The target was a bacterial DUF6883 domain-containing protein, or possibly a single domain of it. Its binding site spanned several strands, the adjoining loops and a neighbouring helical region, and the binder was an antibody Fv of 226 residues.

Target sequence: MKLPNYEQVIVPQKKITAYLLSLTHPDGKSKAKFFLKFGFTVDNWKIMATAFINHAADHELAKIEPSPFGTRYVIEGELITPDGRNPAVRSVWFIATGDDTPRLVSAYPLE

Starting Fv sequence: VH: QITLKESGPTLVKPTQTLTLTCTFSGFSLPVSEMVVSWIRQPPGKALEWLALILKNGKKYNNPSLKSRLTVTKDTSKNQVVLTMTNMDPVDTATYYCARFVFPEGYAYWGQGTLVTVSS VL: DIQMTQSPSSLSTSVGDRVTITCRASQGISYFLAWYQQKPGKAPKLLIYEVDNLASGVASRFSGSGSGTDFTFTISSLQPEDVATYFCQQWKSTPLTFGQGTKLEIK

Predicted complex (target, then binder):
Amino acid sequence: MKLPNYEQVIVPQKKITAYLLSLTHPDGKSKAKFFLKFGFTVDNWKIMATAFINHAADHELAKIEPSPFGTRYVIEGELITPDGRNPAVRSVWFIATGDDTPRLVSAYPLE
Amino acid sequence: QITLKESGPTLVKPTQTLTLTCTFSGFSLPVSEMVVSWIRQPPGKALEWLALILKNGKKYNNPSLKSRLTVTKDTSKNQVVLTMTNMDPVDTATYYCARFVFPEGYAYWGQGTLVTVSS
Amino acid sequence: DIQMTQSPSSLSTSVGDRVTITCRASQGISYFLAWYQQKPGKAPKLLIYEVDNLASGVASRFSGSGSGTDFTFTISSLQPEDVATYFCQQWKSTPLTFGQGTKLEIK
Repeated sequence: MKLPNYEQVIVPQKKITAYLLSLTHPDGKSKAKFFLKFGFTVDNWKIMATAFINHAADHELAKIEPSPFGTRYVIEGELITPDGRNPAVRSVWFIATGDDTPRLVSAYPLE
Repeated sequence: QITLKESGPTLVKPTQTLTLTCTFSGFSLPVSEMVVSWIRQPPGKALEWLALILKNGKKYNNPSLKSRLTVTKDTSKNQVVLTMTNMDPVDTATYYCARFVFPEGYAYWGQGTLVTVSS
Repeated sequence: DIQMTQSPSSLSTSVGDRVTITCRASQGISYFLAWYQQKPGKAPKLLIYEVDNLASGVASRFSGSGSGTDFTFTISSLQPEDVATYFCQQWKSTPLTFGQGTKLEIK
């Protein structure tokens, strides 16, 4: 089973540039160290956005967590990286109630 | 630049009906596209969620208040309205309207209005 | 209903100290947990969303962690402007519920 509407996902620029690749963000710093070493850059954030779009398209759901405001979806699998090492990653997506467009919330290394 | 403001009476007698209005300004979206809640805080106590109205018009009320609550959107006036029946002194609180931003939480709050219920 | 229990209820400490506040949910809330700061006479301000994500414009000394039912909010180095009440909030299910708050003061 795949993320509903995975063909229409949104990866917000701010989620990448201000969180996942930000070495100054307290909760994102360890994530930034991980993703930067696999070749992602802030200047080319769209490469990372495309990697997460493909992550949602290429892998099945690991978990589904409903709430009144929407549903949280967890996807696990290899993330295509610029350096080709393609580490295992968890991406987290949200579809708001009354909407059908998944948005990236966060991502974590699986190791 | 984005603001929410609560308006309505600041003093209500027991058994009366309270009507509060939340007015939105500086937003790029009409109120019909917003997820809005009413939340109250008795003096010195925890916040208590009252009601929620979603983008698709679905509503949730705090069951501890039963059928006392009504929440509606007035899209022509860019407003959300709370009506609360049979007010009691224990309902004395600061009442807030707040906008939920997916997937973060209540990122936008009004300044709040203190409603005192007293004879 | 999901009850949110915070500890401690109040805390007095010094500028520069590390501050830790805990929040426990009466049942699993997954990642549907936010932290707010409230200064006297003001509306709450969102600080942390989905357990550990820093909200836009929030200082880097604030952080969150935890999972399931046990959650932690941390200020790495207390500043004078951090005097406030802090509380958690779950949005896993209705009724949405808030912790009772932790009043933070400077000695």

Numbering ran sequentially along each chain, without an antibody scheme. Binder residues are marked HC (heavy chain) or LC (light chain), and unmarked residues belong to the target. All structures and binding effects were model predictions, so experiments might show otherwise.

In the starting complex, both chains gathered around the target's loop residue F69 and the nearby strand residue F94. The LC also met the charged strand residues E65 and R72 and reached the helical residues K15 and Y19. Each step made one replacement in the baseline, the best design up to that point, and was judged against it.

The first step, LC S30R in CDR-L1, impaired predicted binding. The serine had formed a hydrogen bond with E65. Although arginine could in principle pair with that glutamate, the variant could not be placed reliably on the target, so the cause remained uncertain.

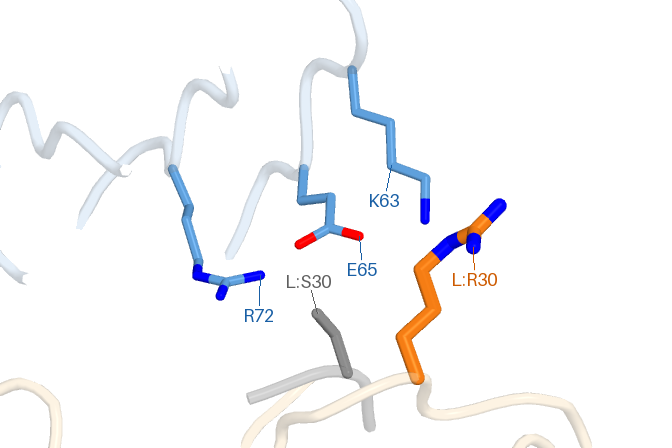
LC S30R beside target K63, E65 and R72, with the old side chain in gray, the new one in orange and target residues in blue. The close-ups each come from a single predicted structure, whose polar contacts are dashed; only those that persist from model to model count as bonds in the text.

The predicted effect of LC N53I, in CDR-L2, on binding was positive. The asparagine had lain against Y19 and hydrogen-bonded to it. Isoleucine gave up the bond but kept the packing, and later comparisons also showed it against V105. A branched nonpolar side chain probably suited this aromatic and aliphatic patch better than an amide did. The replacement entered the baseline.

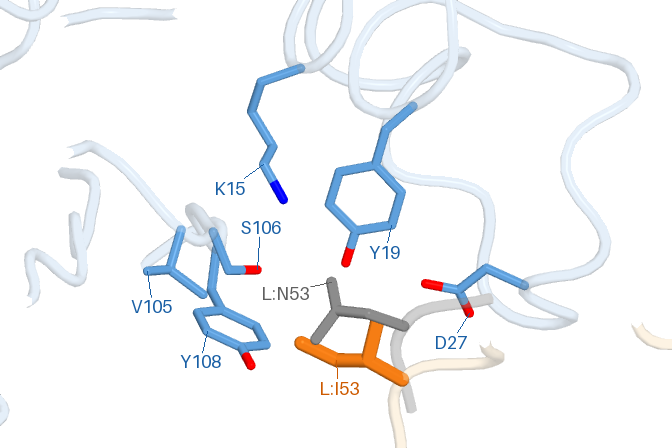
LC N53I among target K15, Y19, D27 and V105.

When LC S30H was examined, the result was a large predicted loss relative to the baseline. No dependable arrangement of the complex emerged. The imidazole ring may have been too bulky to reproduce the serine's hydrogen bond to E65.

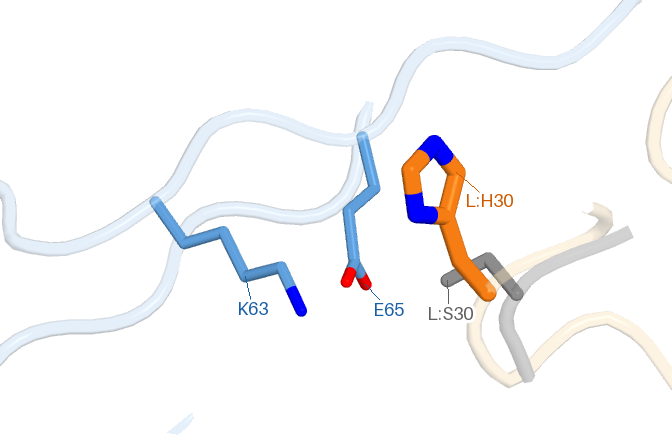
LC S30H near target K63 and E65.

Versus the baseline, LC F32Y was predicted to bind worse. This CDR-L1 phenylalanine had rested against E65, S67, R72 and F94. Tyrosine added only a hydroxyl, suggesting a closely fitted site, but the variant's placement was too uncertain to confirm this.

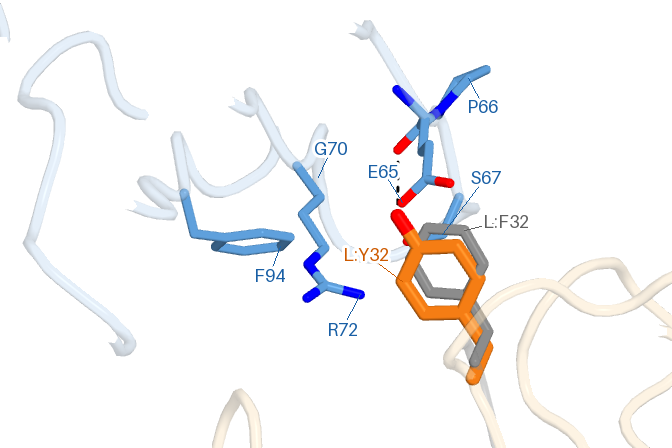
LC F32Y with target E65, S67, R72 and F94.

In terms of modelled binding, the HC F100H variant was improved. Both the old and the new CDR-H3 residue packed against F69, while HC F102 lost a contact with I95. Histidine preserved a flat ring in a smaller, more polar form, but the contacts did not explain the gain. It was carried forward alongside LC N53I.

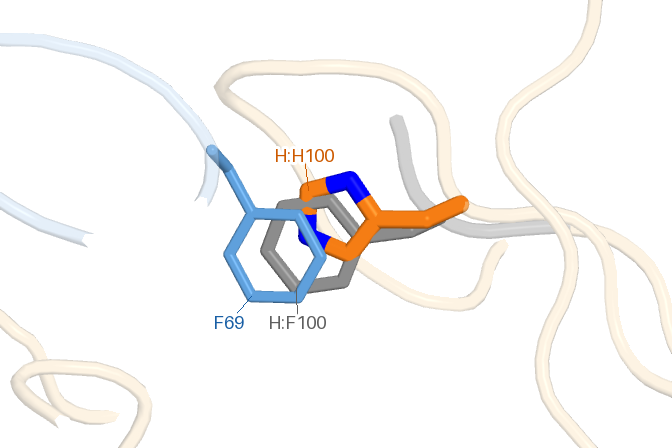
HC F100H next to target F69.

The LC W91L variant was expected to bind far more weakly than the baseline. In CDR-L3, the tryptophan had spanned S67, F69 and F94, whereas leucine reached only F69. The binder shifted, and HC F102 left F69, G70 and A96 for V105. New contacts from LC Y31 to E65 and from LC I53 to D27 apparently could not make up for the broad indole surface.

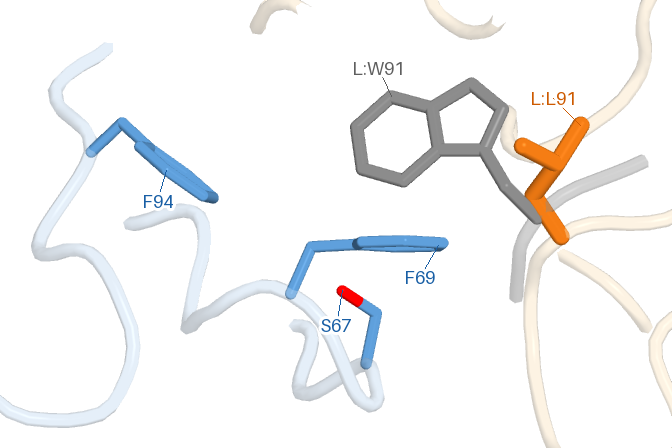
LC W91L with target S67, F69 and F94.

Returning to CDR-L1, LC S30F severely impaired predicted binding. The hydrogen bond to E65 disappeared, and the binder adopted a different pose in which the phenylalanine lay against R72, V92, V105 and S106. These new contacts probably reflected a displaced interface, with the original arrangement unable to accommodate a large nonpolar ring beside the glutamate.

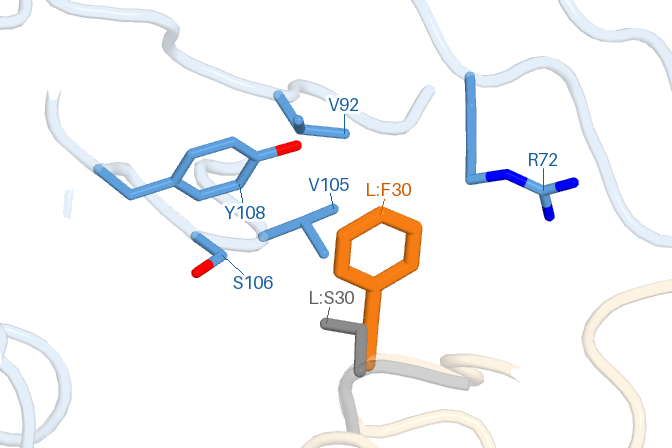
LC S30F near target R72, V92, V105 and S106, with the old binder superimposed on the new pose.

The computed effect of LC D52F on binding was strongly negative. The CDR-L2 aspartate had only grazed Y19, D27 and Y108. Phenylalanine settled against D27, but HC F102 lost F69 and G70, and HC P103 lost F94. Added bulk at this edge seemed to disturb packing at the hydrophobic centre.

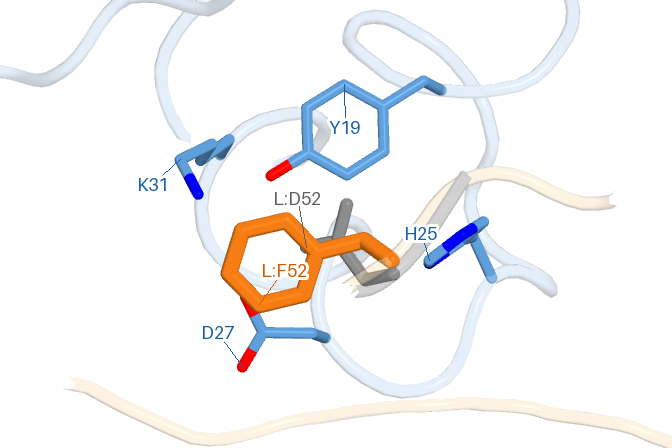
LC D52F near target Y19, H25, D27 and K31, with the old binder superimposed on the new pose.

For LC Y31W, the prediction was a large loss of binding relative to the baseline. Tryptophan kept the CDR-L1 tyrosine's contact with R72 and added one with E65. Meanwhile, HC F102 exchanged F69, G70 and A96 for V105, so the larger ring appeared to gain local contact at the expense of CDR-H3.

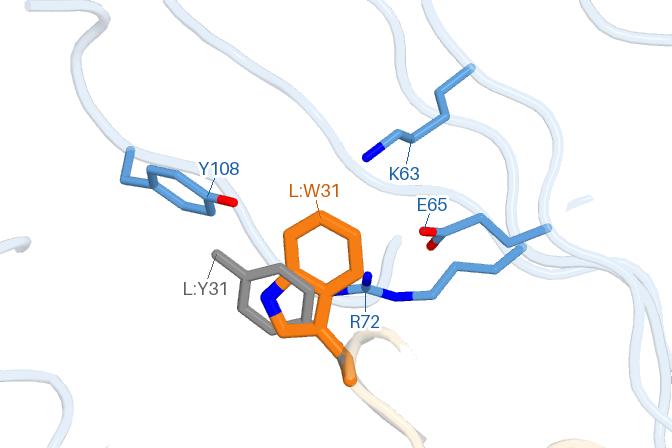
LC Y31W among target K63, E65, R72 and Y108.

Against the same baseline, LC Y31H was predicted to bind about equally well. Histidine retained the packing against R72 and also hydrogen-bonded to it. The new bond may only have offset the smaller ring surface, and the tyrosine was kept.

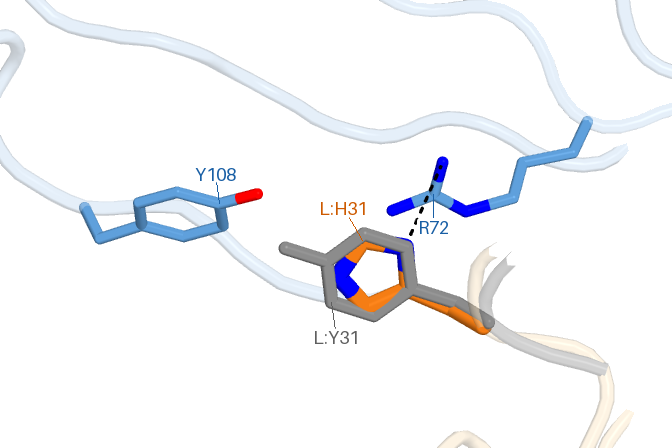
LC Y31H beside target R72 and Y108.

Modelled binding of the LC D52Y variant was impaired. Like phenylalanine, tyrosine replaced the aspartate's glancing contacts with packing against D27, though without the accompanying CDR-H3 losses. That difference might explain the milder penalty, but neither aromatic ring appeared to suit a position facing this acidic residue.

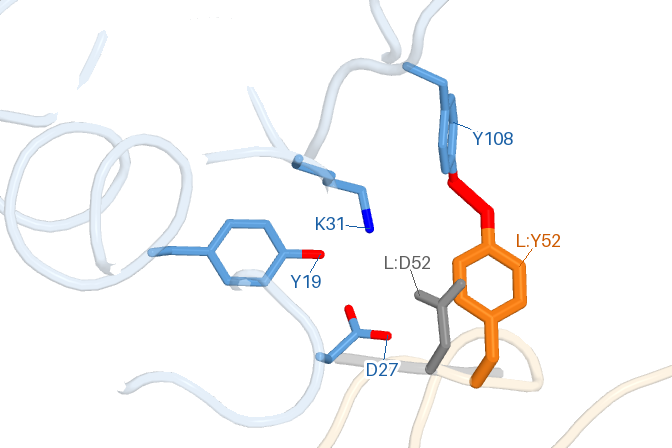
LC D52Y with target Y19, D27, K31 and Y108.

The LC F32L variant was expected to bind much more weakly than the baseline. It yielded no trustworthy pose from which to read contacts. Leucine remained hydrophobic but lacked the flat face that had met E65, S67, R72 and F94. Together with the tyrosine result, this suggested a need for the particular shape of phenylalanine.

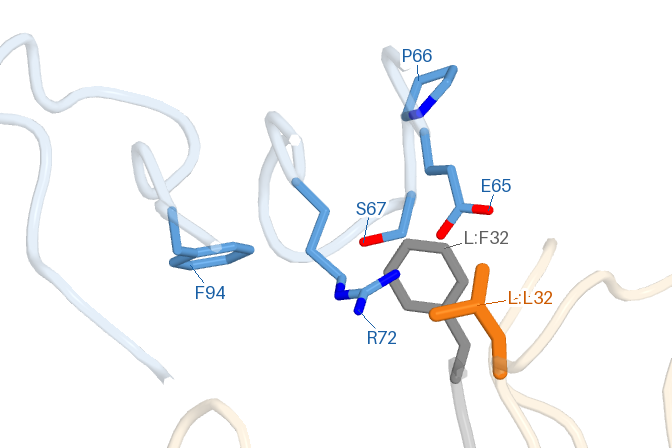
LC F32L among target E65, S67, R72 and F94.

LC S30R, tried again on the baseline that now carried LC N53I/HC F100H, greatly impaired predicted binding. The complex again could not be modelled with confidence. Every residue tried in place of this serine was larger, so limited room at the E65 hydrogen bond was a plausible common cause.

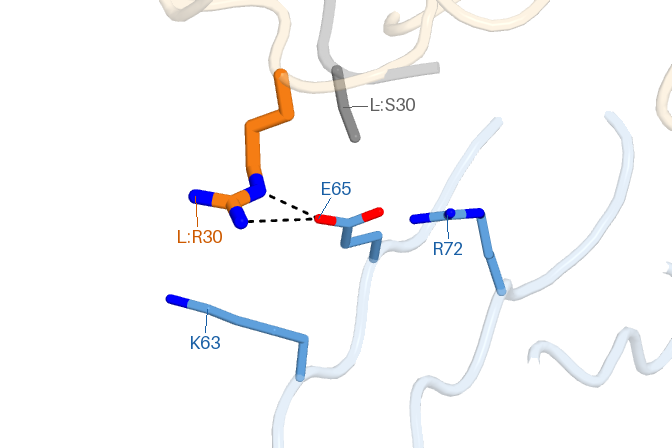
LC S30R with target K63, E65 and R72.

The effect of LC I53Y on computed binding was strongly negative. Tyrosine kept the contact with Y19, exchanged V105 for D27 and formed a hydrogen bond with S106. However, HC F102 lost F69, G70 and A96. Compact nonpolar packing seemed more valuable here than the hydrogen bonds offered by either asparagine or tyrosine.

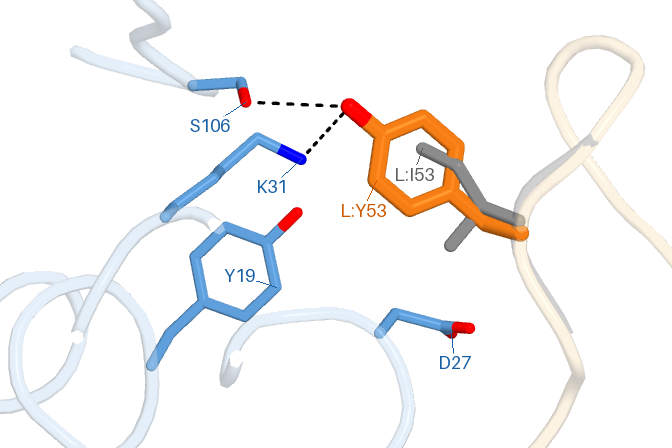
LC I53Y near target Y19, D27, K31 and S106, with the old binder superimposed on the new pose.

Examination of HC L54T, in CDR-H2, gave a predicted loss relative to the baseline. Leucine had leaned against the loop residue T97, whereas the shorter, more polar threonine made no persistent target contact. LC F32 also lost F94, and both LC L54 and LC S60 lost P26. The leucine's reach may therefore have helped steady the whole Fv.

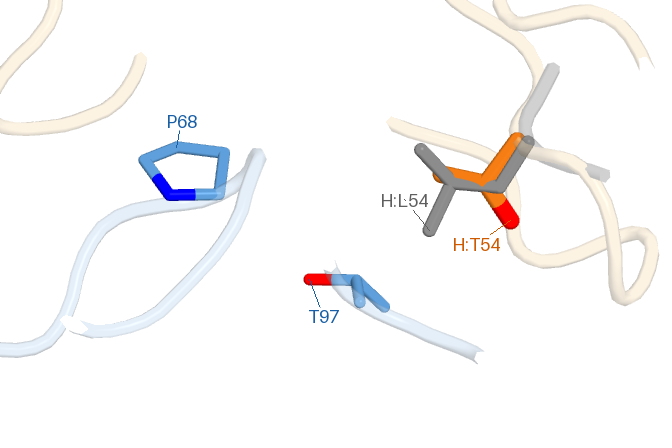
HC L54T near target P68 and T97.

Versus the baseline, LC E50K was predicted to bind far worse. The CDR-L2 glutamate had formed a salt bridge with R72 and packed against F94. Reversing its charge probably turned attraction to the arginine into repulsion, although no reliable structure of the variant was available to show it.

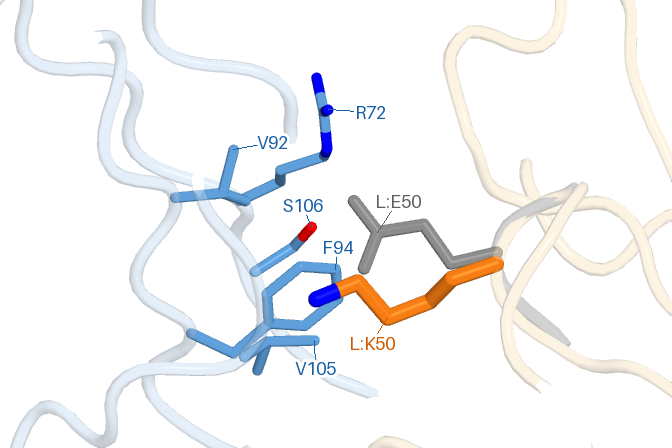
LC E50K near target R72, F94 and V105, with the variant superimposed on the earlier design's pose.

In terms of predicted binding, the LC S93E variant was essentially unchanged. Serine and glutamate alike merely brushed P68, so this CDR-L3 position probably contributed little to the interface. The baseline kept its serine.

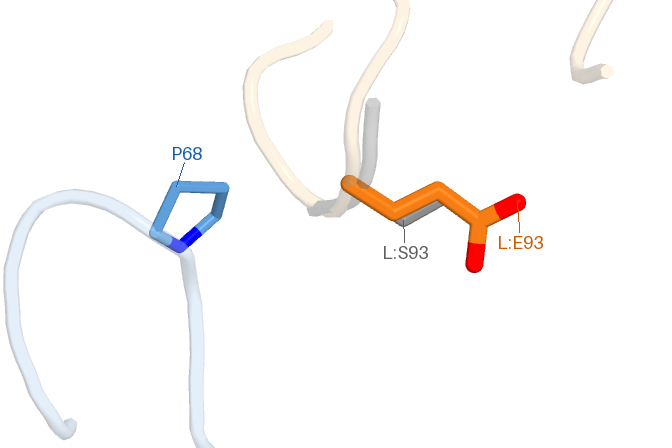
LC S93E beside target P68.

The HC F102P variant was expected to bind more tightly than the baseline. The CDR-H3 phenylalanine had touched F69, G70, F94 and A96, of which proline retained F69 and F94. Elsewhere, LC E50 traded F94 for V105, LC F32 lost F94 and LC L54 lost P26. The contacts alone did not account for the gain, but a proline next to HC P103 may have stiffened the loop in a suitable shape. The replacement was retained.

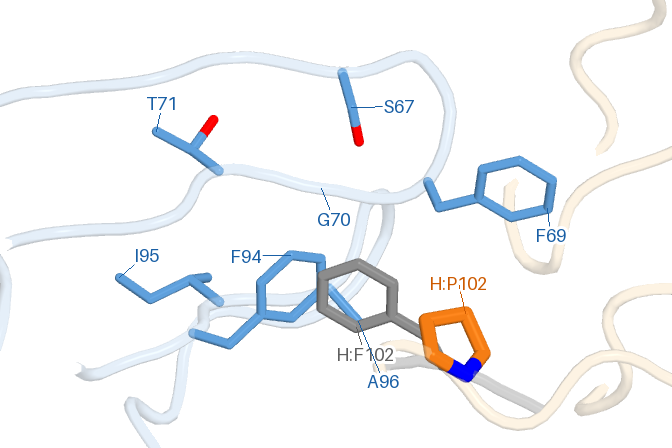
HC F102P among target F69, G70, F94 and A96.

The best design overall was thus LC N53I/HC F100H/HC F102P. It was predicted to bind far better than the starting Fv, and its interface was modelled with confidence.

Final Fv sequence: VH: QITLKESGPTLVKPTQTLTLTCTFSGFSLPVSEMVVSWIRQPPGKALEWLALILKNGKKYNNPSLKSRLTVTKDTSKNQVVLTMTNMDPVDTATYYCARHVPPEGYAYWGQGTLVTVSS VL: DIQMTQSPSSLSTSVGDRVTITCRASQGISYFLAWYQQKPGKAPKLLIYEVDILASGVASRFSGSGSGTDFTFTISSLQPEDVATYFCQQWKSTPLTFGQGTKLEIK

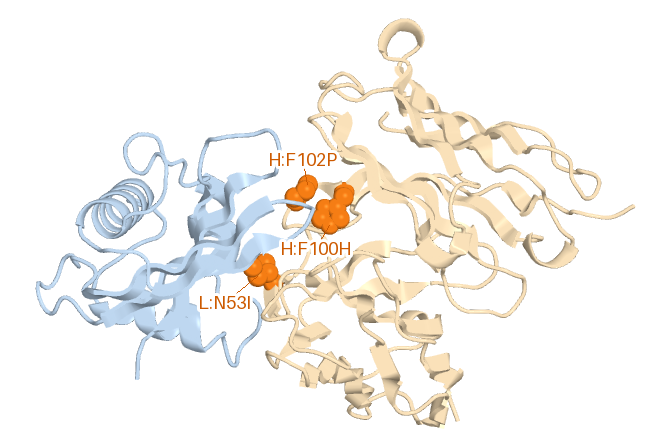
The whole final complex, with the target in pale blue, the binder in pale orange and the side chains that differ from the start as orange spheres.

Taken together, the predictions favored a binder that enclosed F69 and F94 with closely fitting rings: tryptophan at LC 91, histidine at HC 100 and proline at HC 102. HC V35, HC L52, HC P103 and LC L96 completed this centre, although they were not varied. On the charged strands, the preferred residues were a small serine at LC 30 to bond with E65, a glutamate at LC 50 to pair with R72, phenylalanine at LC 32, and tyrosine or histidine at LC 31. The flanks favored aliphatic side chains, with isoleucine at LC 53 against Y19 and V105, and leucine at HC 54 against T97.

The predictions argued against larger residues at LC 30, aromatic rings at LC 52 or LC 53, tryptophan at LC 31, a positive charge at LC 50, and smaller side chains at LC 32, LC 91 or HC 54. New peripheral contacts were consistently a poor exchange when they came with the loss of packing between HC 102 and the target's F69.